# Editing a minibinder against a DUF4387 domain-containing protein

The target is a DUF4387 domain-containing protein from Hippea.

Target sequence: MRLKEAVKVLRSKNAGVWHITIDIVFKSEELYERAKLRLNRDFFKKLYKREDLMYFECDGINTLKVSFLRDASAGSLSDTDCLGANFYIPLLDVEI

Starting binder sequence: SPFIKELLNKVFKEAIKQGLNPYSLTSKELSAIGRSILRDEGYTDDEILDILIDLDYMYQLQQQ

Here is the predicted structure of the unmutated complex.
């Protein structure tokens, strides 16, 4: 099934000036555990091409959280997504 | 966040009352205690979810 079908929240946002965070909240514990079979630290590092990507499992709320550095600081002239709101989009059609 | 730090202090006090070690809570224990406090304080389920994500993140950072 596609990731977008398994989540109740999938969003990205700025974390300070230089970081993006992505929250992935699953509809159920079963879907959360199923997703972790494919979605792990190495998966996100490869998808976002970030060696320093931070990856957190929040088992109590069926949530994966990732955080990484932006290519351009929020609101700078080279920033094409000043709110950091579109970084989740590559995840929508990921199969789990 | 002063709000999340204060919530974490409340969680610590409640964990001690329950006979748990507040420095070694599982994510499920942390979330259950935090949810109970926030429900008692009148937060909606959507608000509680957002707050618990930040609480878990802060707790994990403090364990490093």
């Amino acid at each position: 099934m596609r990731l977008k079908e398994a989540v109740k929240v999938l969003r990205s946002k700025n974390a300070g000036v230089w970081h993006i965070t992505i929250d992935i909240v699953f509809k159920s514990e079963e879907l959360y555990e199923r997703a972790k079979l494919r979605l792990n630290r190495d998966f996100f590092k490869k998808l976002y091409k970030r060696e320093d990507l931070m990856y957190f499992e929040c088992d109590g709320i069926n949530t994966l959280k990732v955080s990484f550095l932006r290519d351009a600081s929020a609101g700078s002239l080279s920033d094409t997504d000043c709110l950091g709101a579109n970084f989740y989009i590559p995840l929508l059609d990921v199969e789990i | 966040s002063p709000f999340i730090k204060e919530l974490l202090n409340k969680v610590f006090k409640e964990a001690i009352k329950q006979g748990l070690n507040p420095y070694s809570l599982t994510s499920k224990e942390l979330s259950a205690i935090g949810r109970s406090i926030l429900r008692d304080e009148g937060y909606t389920d959507d608000e509680i979810l957002d707050i618990l994500i930040d609480l878990d993140y802060m707790y994990q950072l403090q364990q490093q």

All structures and effects on binding described here come from a structure prediction model, not from laboratory measurement.

## K to S at position 28, Y to F at position 57

In the starting binder, our first working design, K28 on helix 2 forms a salt bridge with target E29 and rests on target G60. Binder Y57, on helix 3, lies against target F56 and K65.

Predicted binding is weaker, and the candidate is dropped. F57 keeps both neighbors, but S28 only grazes G60. Binder S31 gains a hydrogen bond to the G60 backbone, and binder I53 reaches target D23. The lost salt bridge may outweigh these gains, though neither edit is tested alone.

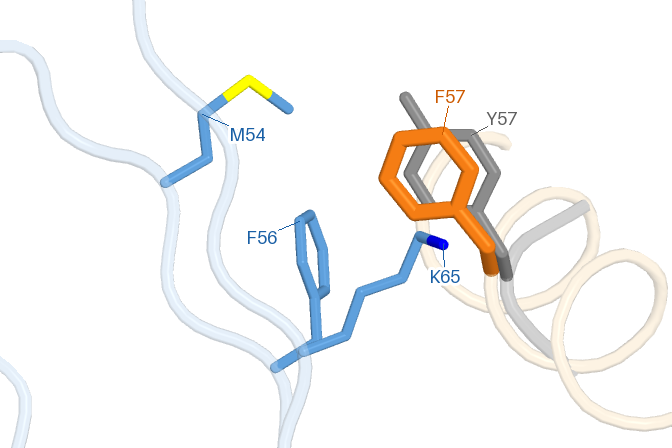
Y to F at position 57 near target M54, F56 and K65, with the old side chain gray, the new one orange and target residues blue. The close-ups each come from a single predicted structure, whose polar contacts are dashed; the text counts only contacts that most of the models share.

## S to L at position 27

Binder S27, on helix 2, sits against target D59 and hydrogen-bonds to the backbone of D59 and G60. Leucine here is expected to hurt, so serine stays. L27 still touches D59, but it has no hydroxyl, and the missing hydrogen bonds are the likely cost.

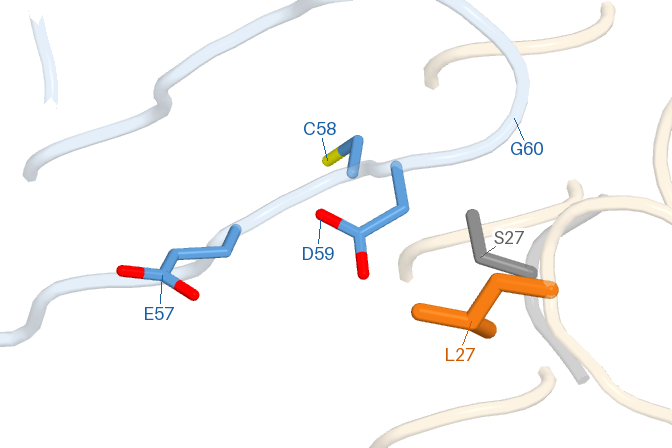
S to L at position 27, beside target E57 through G60.

## D to H at position 50, L to M at position 52, L to I at position 61

Along binder helix 3, D50 pairs with target R11, L52 leans on target I61, and L61 meets target F56. This candidate has weaker predicted binding and is set aside. Its placement is too uncertain to read contacts from. Mostly neutral histidine would be a poor partner for arginine, but either leucine replacement could also matter.

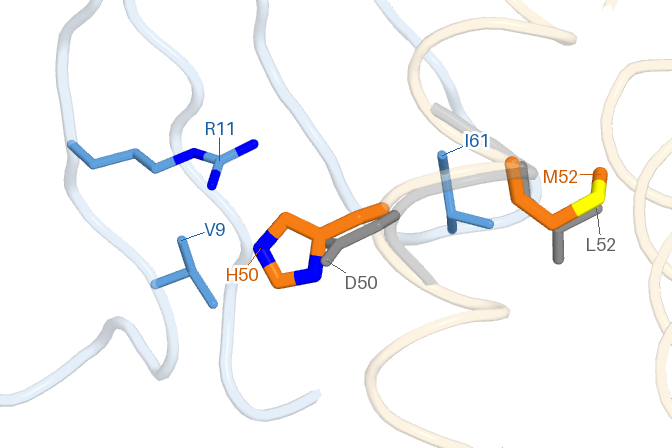
D to H at position 50 and L to M at position 52, with target V9, R11 and I61.

## K to A at position 13

Binder K13 lies on helix 1 and makes no lasting contact with the target. Predicted binding is essentially unchanged, and the edit is not kept. Alanine also stays clear of the interface, which probably explains the indifference.

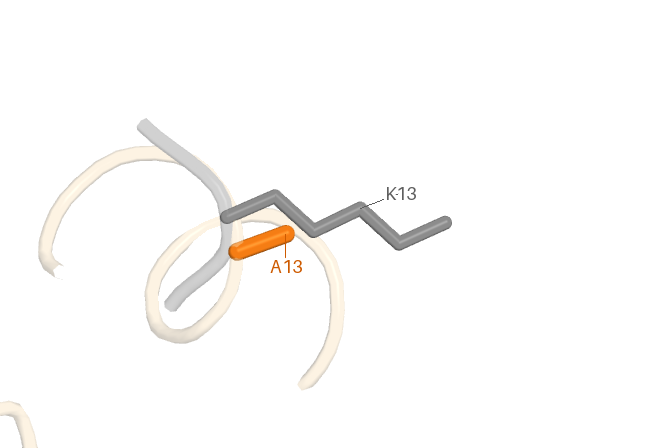
K to A at position 13, with no target residue close enough to draw.

## L to F at position 49, Y to L at position 57, Q to M at position 60

On binder helix 3, L49 touches target V25, and Y57 touches target F56 and K65. Binder Q60 also meets F56 and hydrogen-bonds to the backbone of target E57.

Predicted binding is much weaker, so the working design stands. No reliable arrangement of the complex emerges. Methionine lacks glutamine's hydrogen-bonding amide and phenylalanine may crowd V25, but the effects cannot be separated.

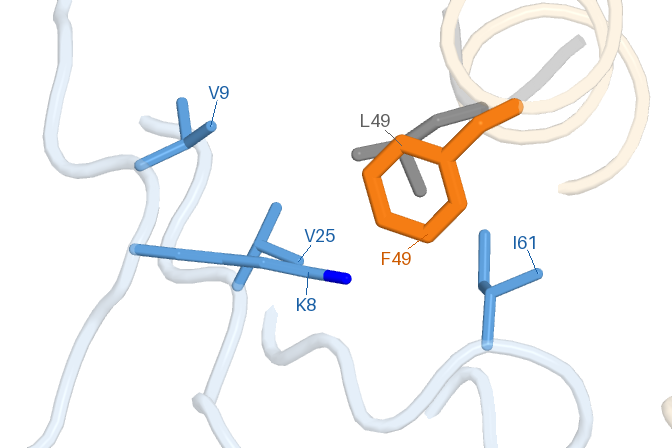
L to F at position 49, among target K8, V9, V25 and I61.

## F to K at position 12, S to A at position 36

Neither binder F12, on helix 1, nor S36, on helix 2, consistently touches the target. Predicted binding is stronger, and both edits enter the working design. The new residues make no steady contact either, so the interface does not explain the gain. Alanine favors helices and lysine suits exposed surfaces, so either might help the binder's own fold.

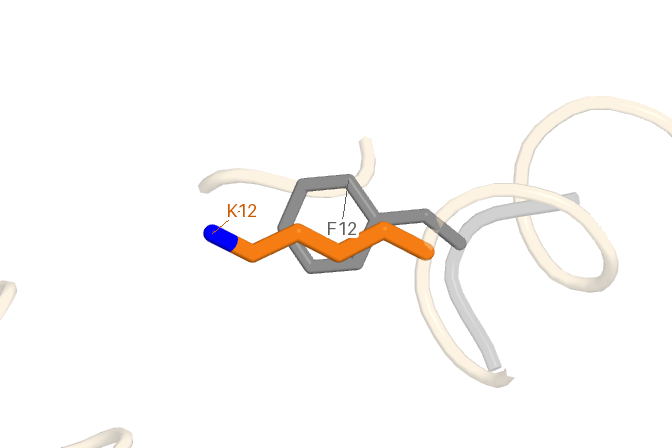
F to K at position 12, with no target residue near enough to show.

## S to P at position 27, K to E at position 28, L to D at position 52

Binder S27 now touches target C58 and D59, still bonding to the D59 and G60 backbone. Binder K28 engages target E29 and G60, and binder L52 covers target I61.

Together the edits are expected to hurt badly, and none is kept. The model cannot place this binder with confidence. All three are suspect: proline removes the hydroxyl, glutamate would face the like charge of E29, and aspartate would put a charge against hydrophobic I61.

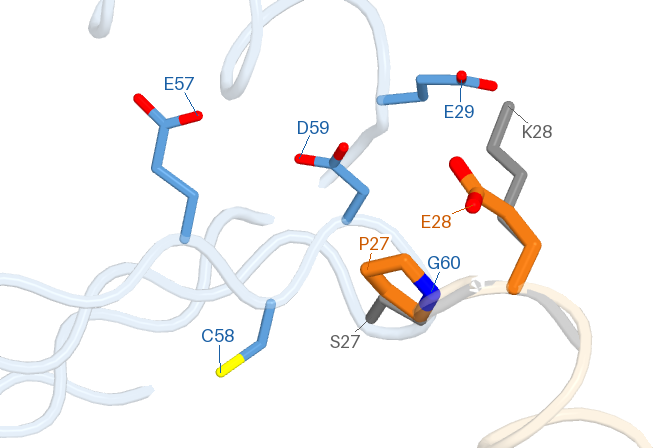
K to E at position 28 and S to P at position 27, overlaid on the earlier pose near target E29, D59 and G60.

## Y to E at position 57

The ring of binder Y57 lies against target F56 and K65. With glutamate, predicted binding is stronger, and the edit is carried forward.

Binder E57 keeps both contacts and adds a salt bridge to K65. Its neighbors join in, with binder D54 also pairing with that lysine and binder I53 settling against it. The site apparently needs no aromatic ring: glutamate's methylenes can supply packing while its carboxylate answers the positive charge.

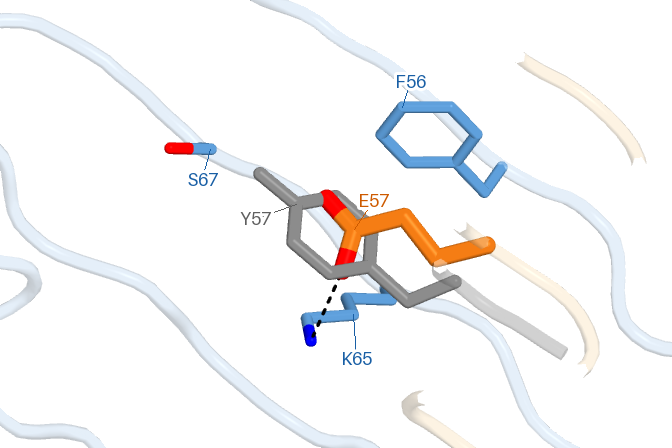
Y to E at position 57, beside target F56, K65 and S67.

## S to L at position 27, on the updated working design

Binder S27 still touches target D59 and bonds to the backbone of D59 and G60. This time predicted binding is far weaker, and the candidate is discarded. Leucine again keeps the D59 contact without the hydrogen bonds, and binder K28 also slips off G60. Helix 2 seems to lose part of its hold on this target loop.

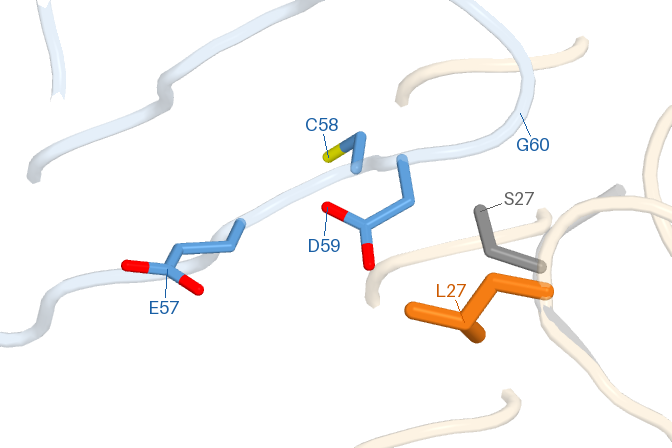
S to L at position 27, next to target C58, D59 and G60.

## S to L at position 27, S to A at position 31, D to S at position 56

Binder S27 bonds to the backbone of target D59 and G60, while S31, a turn further along helix 2, rests on G60. On helix 3, binder D56 touches target C58.

The combination is expected to help and becomes the working design. L27, A31 and S56 touch D59, G60 and C58 respectively. Binder K28 shifts from G60 to D59, and binder R35 gains a hydrogen bond to the G60 backbone.

Since leucine alone is predicted to hurt this same design, one or both companion edits must alter or outweigh its effect. Perhaps helix 2 reseats so that R35 replaces some of serine's lost bonding. Removing the charge of binder D56 near an acidic stretch of the target may also contribute.

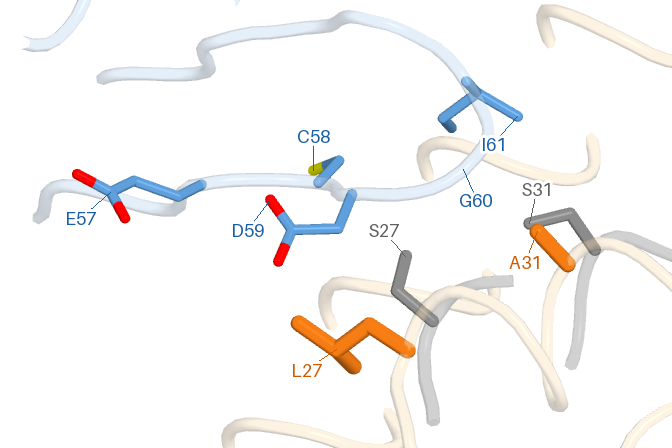
S to L at position 27 and S to A at position 31, along target E57 through I61.

## K to S at position 28, R to M at position 35, L to P at position 61

Binder K28 pairs with target E29 and touches target D59, R35 bonds to the target's G60 backbone, and L61 meets target F56. The candidate's predicted binding is much weaker, and it goes no further. Without a trustworthy pose, I can only infer that losing two polar anchors, disturbing helix 3 with proline, or both, is responsible.

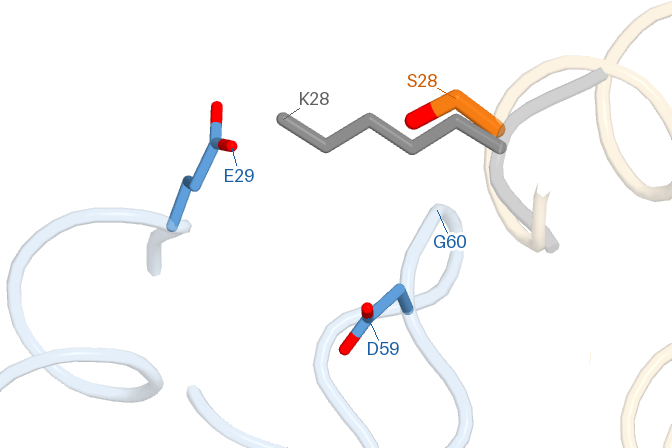
K to S at position 28, superimposed on the earlier pose with target E29, D59 and G60.

## D to E at position 50

Binder D50 forms a salt bridge with target R11. Lengthening it by one methylene leaves predicted binding about level, so aspartate stays. E50 preserves the bridge but comes close to negatively charged target D23, which may cancel any benefit of the longer reach.

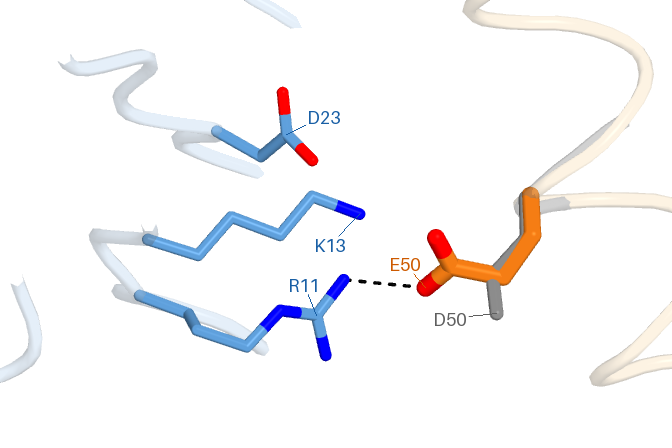
D to E at position 50, near target R11, K13 and D23.

## A to L at position 31, I to D at position 53, Q to V at position 60

Binder A31 faces target G60, and I53 nestles among target I61, T63 and K65. Binder Q60 touches target F56 and bonds to the target's E57 backbone.

These edits are expected to hurt severely and are rejected. The binder finds no dependable position. Burying an aspartate is plausibly costly, but so are adding bulk at 31 and losing the amide at 60.

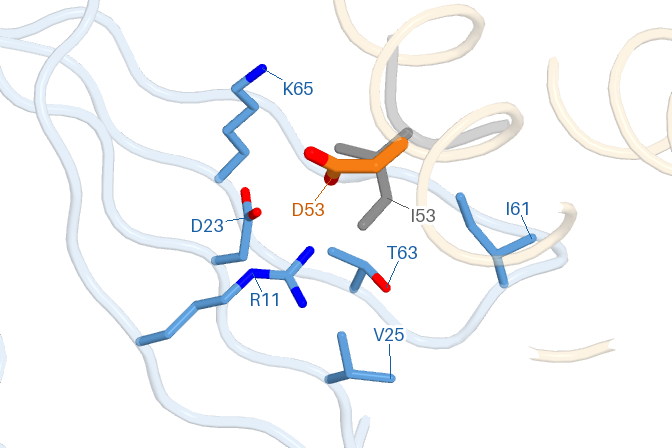
I to D at position 53, laid onto the earlier pose among target D23, I61, T63 and K65.

## S to A at position 56

Binder S56 rests against target C58, and this edit removes only its hydroxyl. Predicted binding is far weaker, so serine is retained. A56 still touches C58, leaving the large loss unexplained by the contacts. The hydroxyl may have a polar role that they do not reveal.

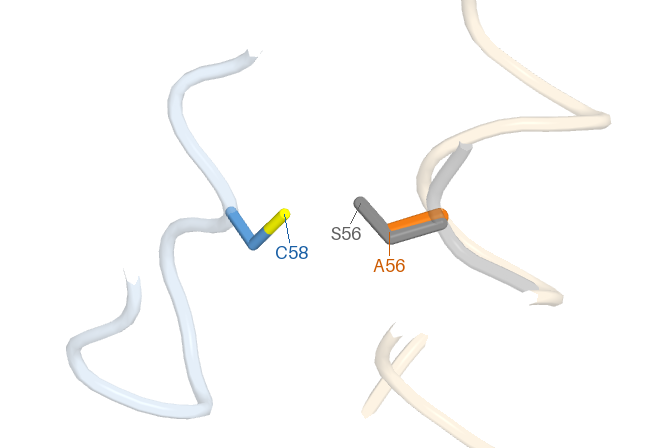
S to A at position 56, beside target C58.

## I to T at position 53, E to K at position 57

Binder I53 spans target I61, T63 and K65, while binder E57 lies against target F56 and pairs with K65. Much weaker predicted binding rules this candidate out. T53 reaches only K65, and K57 keeps its packing without the salt bridge. Thinner hydrophobic contact and repulsion between lysines could both contribute.

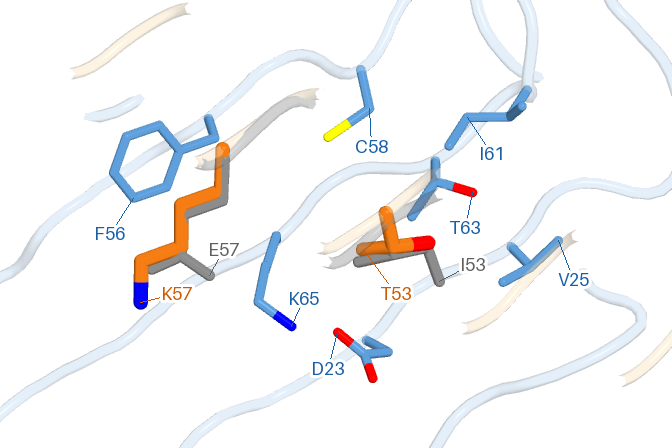
I to T at position 53 and E to K at position 57, with target F56, I61, T63 and K65.

## R to V at position 35, L to F at position 52, E to H at position 57

Binder R35 bonds to the target's G60 backbone, L52 covers target I61, and binder E57 engages target F56 and K65. The set is expected to hurt greatly, leaving the working design unchanged. No pose is secure enough to interpret. Valine cannot reproduce arginine's hydrogen bond, histidine lacks the negative charge, and phenylalanine may be too large.

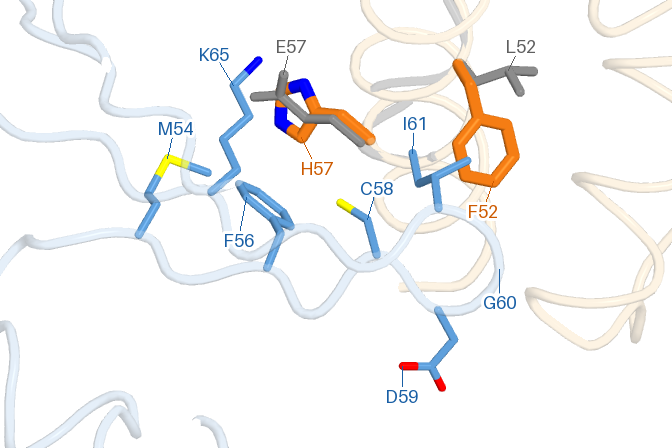
E to H at position 57 and L to F at position 52, placed on the earlier pose near target F56, I61 and K65.

## A to L at position 31

The methyl group of binder A31 sits against target G60. With leucine, predicted binding is much weaker, and alanine stays. L31 touches both G60 and target I61, so extra contact is not necessarily a better fit. Glycine lets a helix approach closely, and a bulky side chain probably disturbs that approach.

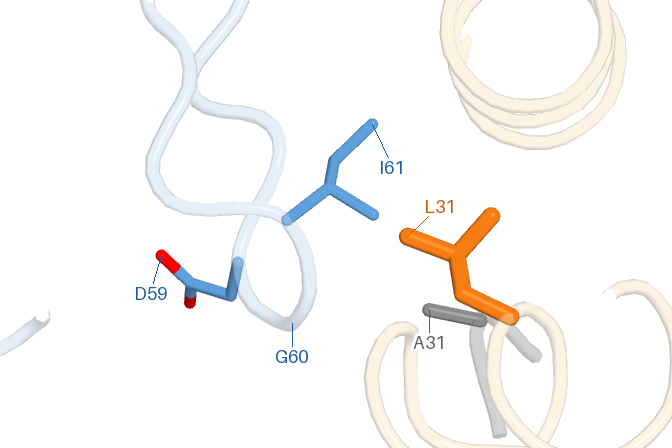
A to L at position 31, facing target D59, G60 and I61.

## L to N at position 27, L to V at position 49, D to N at position 54

Binder L27 touches target D59, L49 touches target V25, and D54 pairs with target K65. Predicted binding comes out far weaker, and no edit is adopted.

N27 keeps D59 and adds a hydrogen bond to the target's E57 backbone, while V49 still meets V25. N54 holds K65 through a hydrogen bond in place of the salt bridge. The lost charge is a reasonable suspect, although valine's shorter reach or the change at 27 could share the blame.

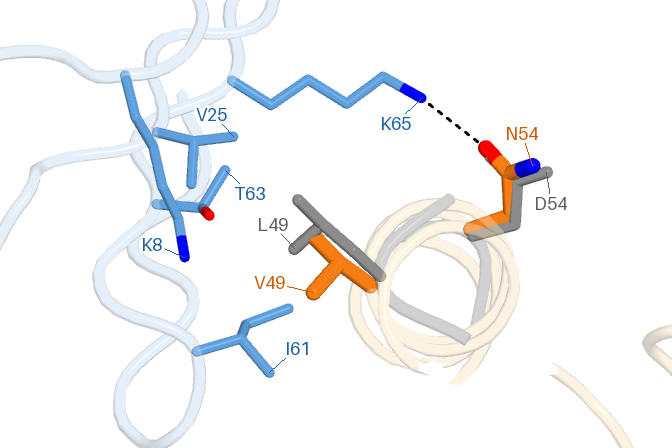
L to V at position 49 and D to N at position 54, near target V25, T63 and K65.

## E to K at position 57

Binder E57 lies against target F56 and K65, forming a salt bridge with the latter. Reversing its charge is expected to hurt substantially, so glutamate remains. K57 touches both residues, but its salt bridge is gone, as is the one from binder D54 to K65. This edit suffices for a large predicted loss with I53 intact, which points to charge as the cause.

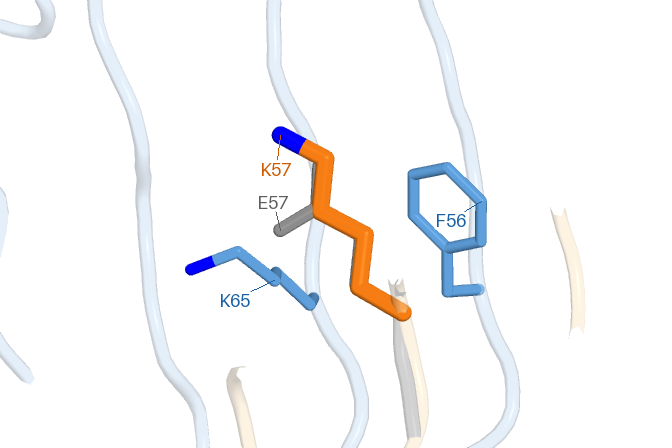
E to K at position 57, against target F56 and K65.

## The final design and what the target wants

The best design is the candidate that introduces L27, A31 and S56 on top of the earlier K12, A36 and E57. Its predicted binding is far stronger than the starting binder's, and its interface is modelled with confidence.

Final sequence: SPFIKELLNKVKKEAIKQGLNPYSLTLKELAAIGRAILRDEGYTDDEILDILIDLSEMYQLQQQ

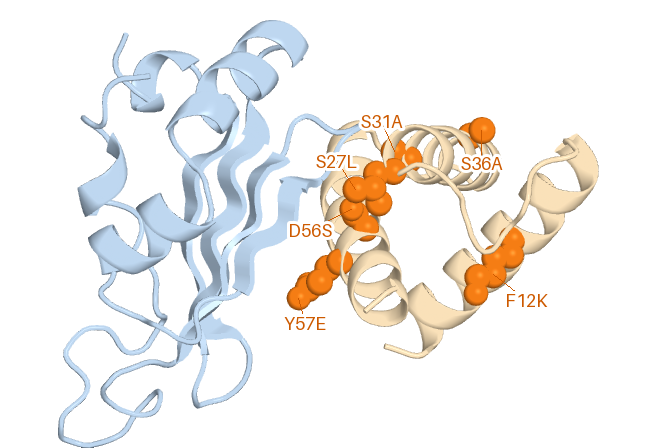
The final complex, with the target pale blue, the binder pale orange and side chains that differ from the start as orange spheres.

Along binder helix 3, the predictions favor acids facing the target's basic residues: E57 and D54 at target K65, and either aspartate or glutamate at position 50 for target R11. Position 57 is the clearest case, with glutamate ahead of tyrosine and far ahead of lysine. Binder L49, L52, I53 and L61 supply hydrophobic contact across target V25, I61, T63 and F56, and binder Q60 bonds to the target backbone, though these positions are probed only in combined edits. Opposite target C58, serine is strongly preferred to alanine at binder position 56.

On binder helix 2, the predictions favor a small residue at 31 against target G60, with R35 bonding to that glycine's backbone and K28 paired with target E29. Leucine at 27 is favored only in the company of A31 and S56. The changes to avoid are a positive charge facing target K65, bulk at 31, and probably polar replacements in the hydrophobic patch or the loss of a hydrogen bond to the target backbone with nothing to replace it.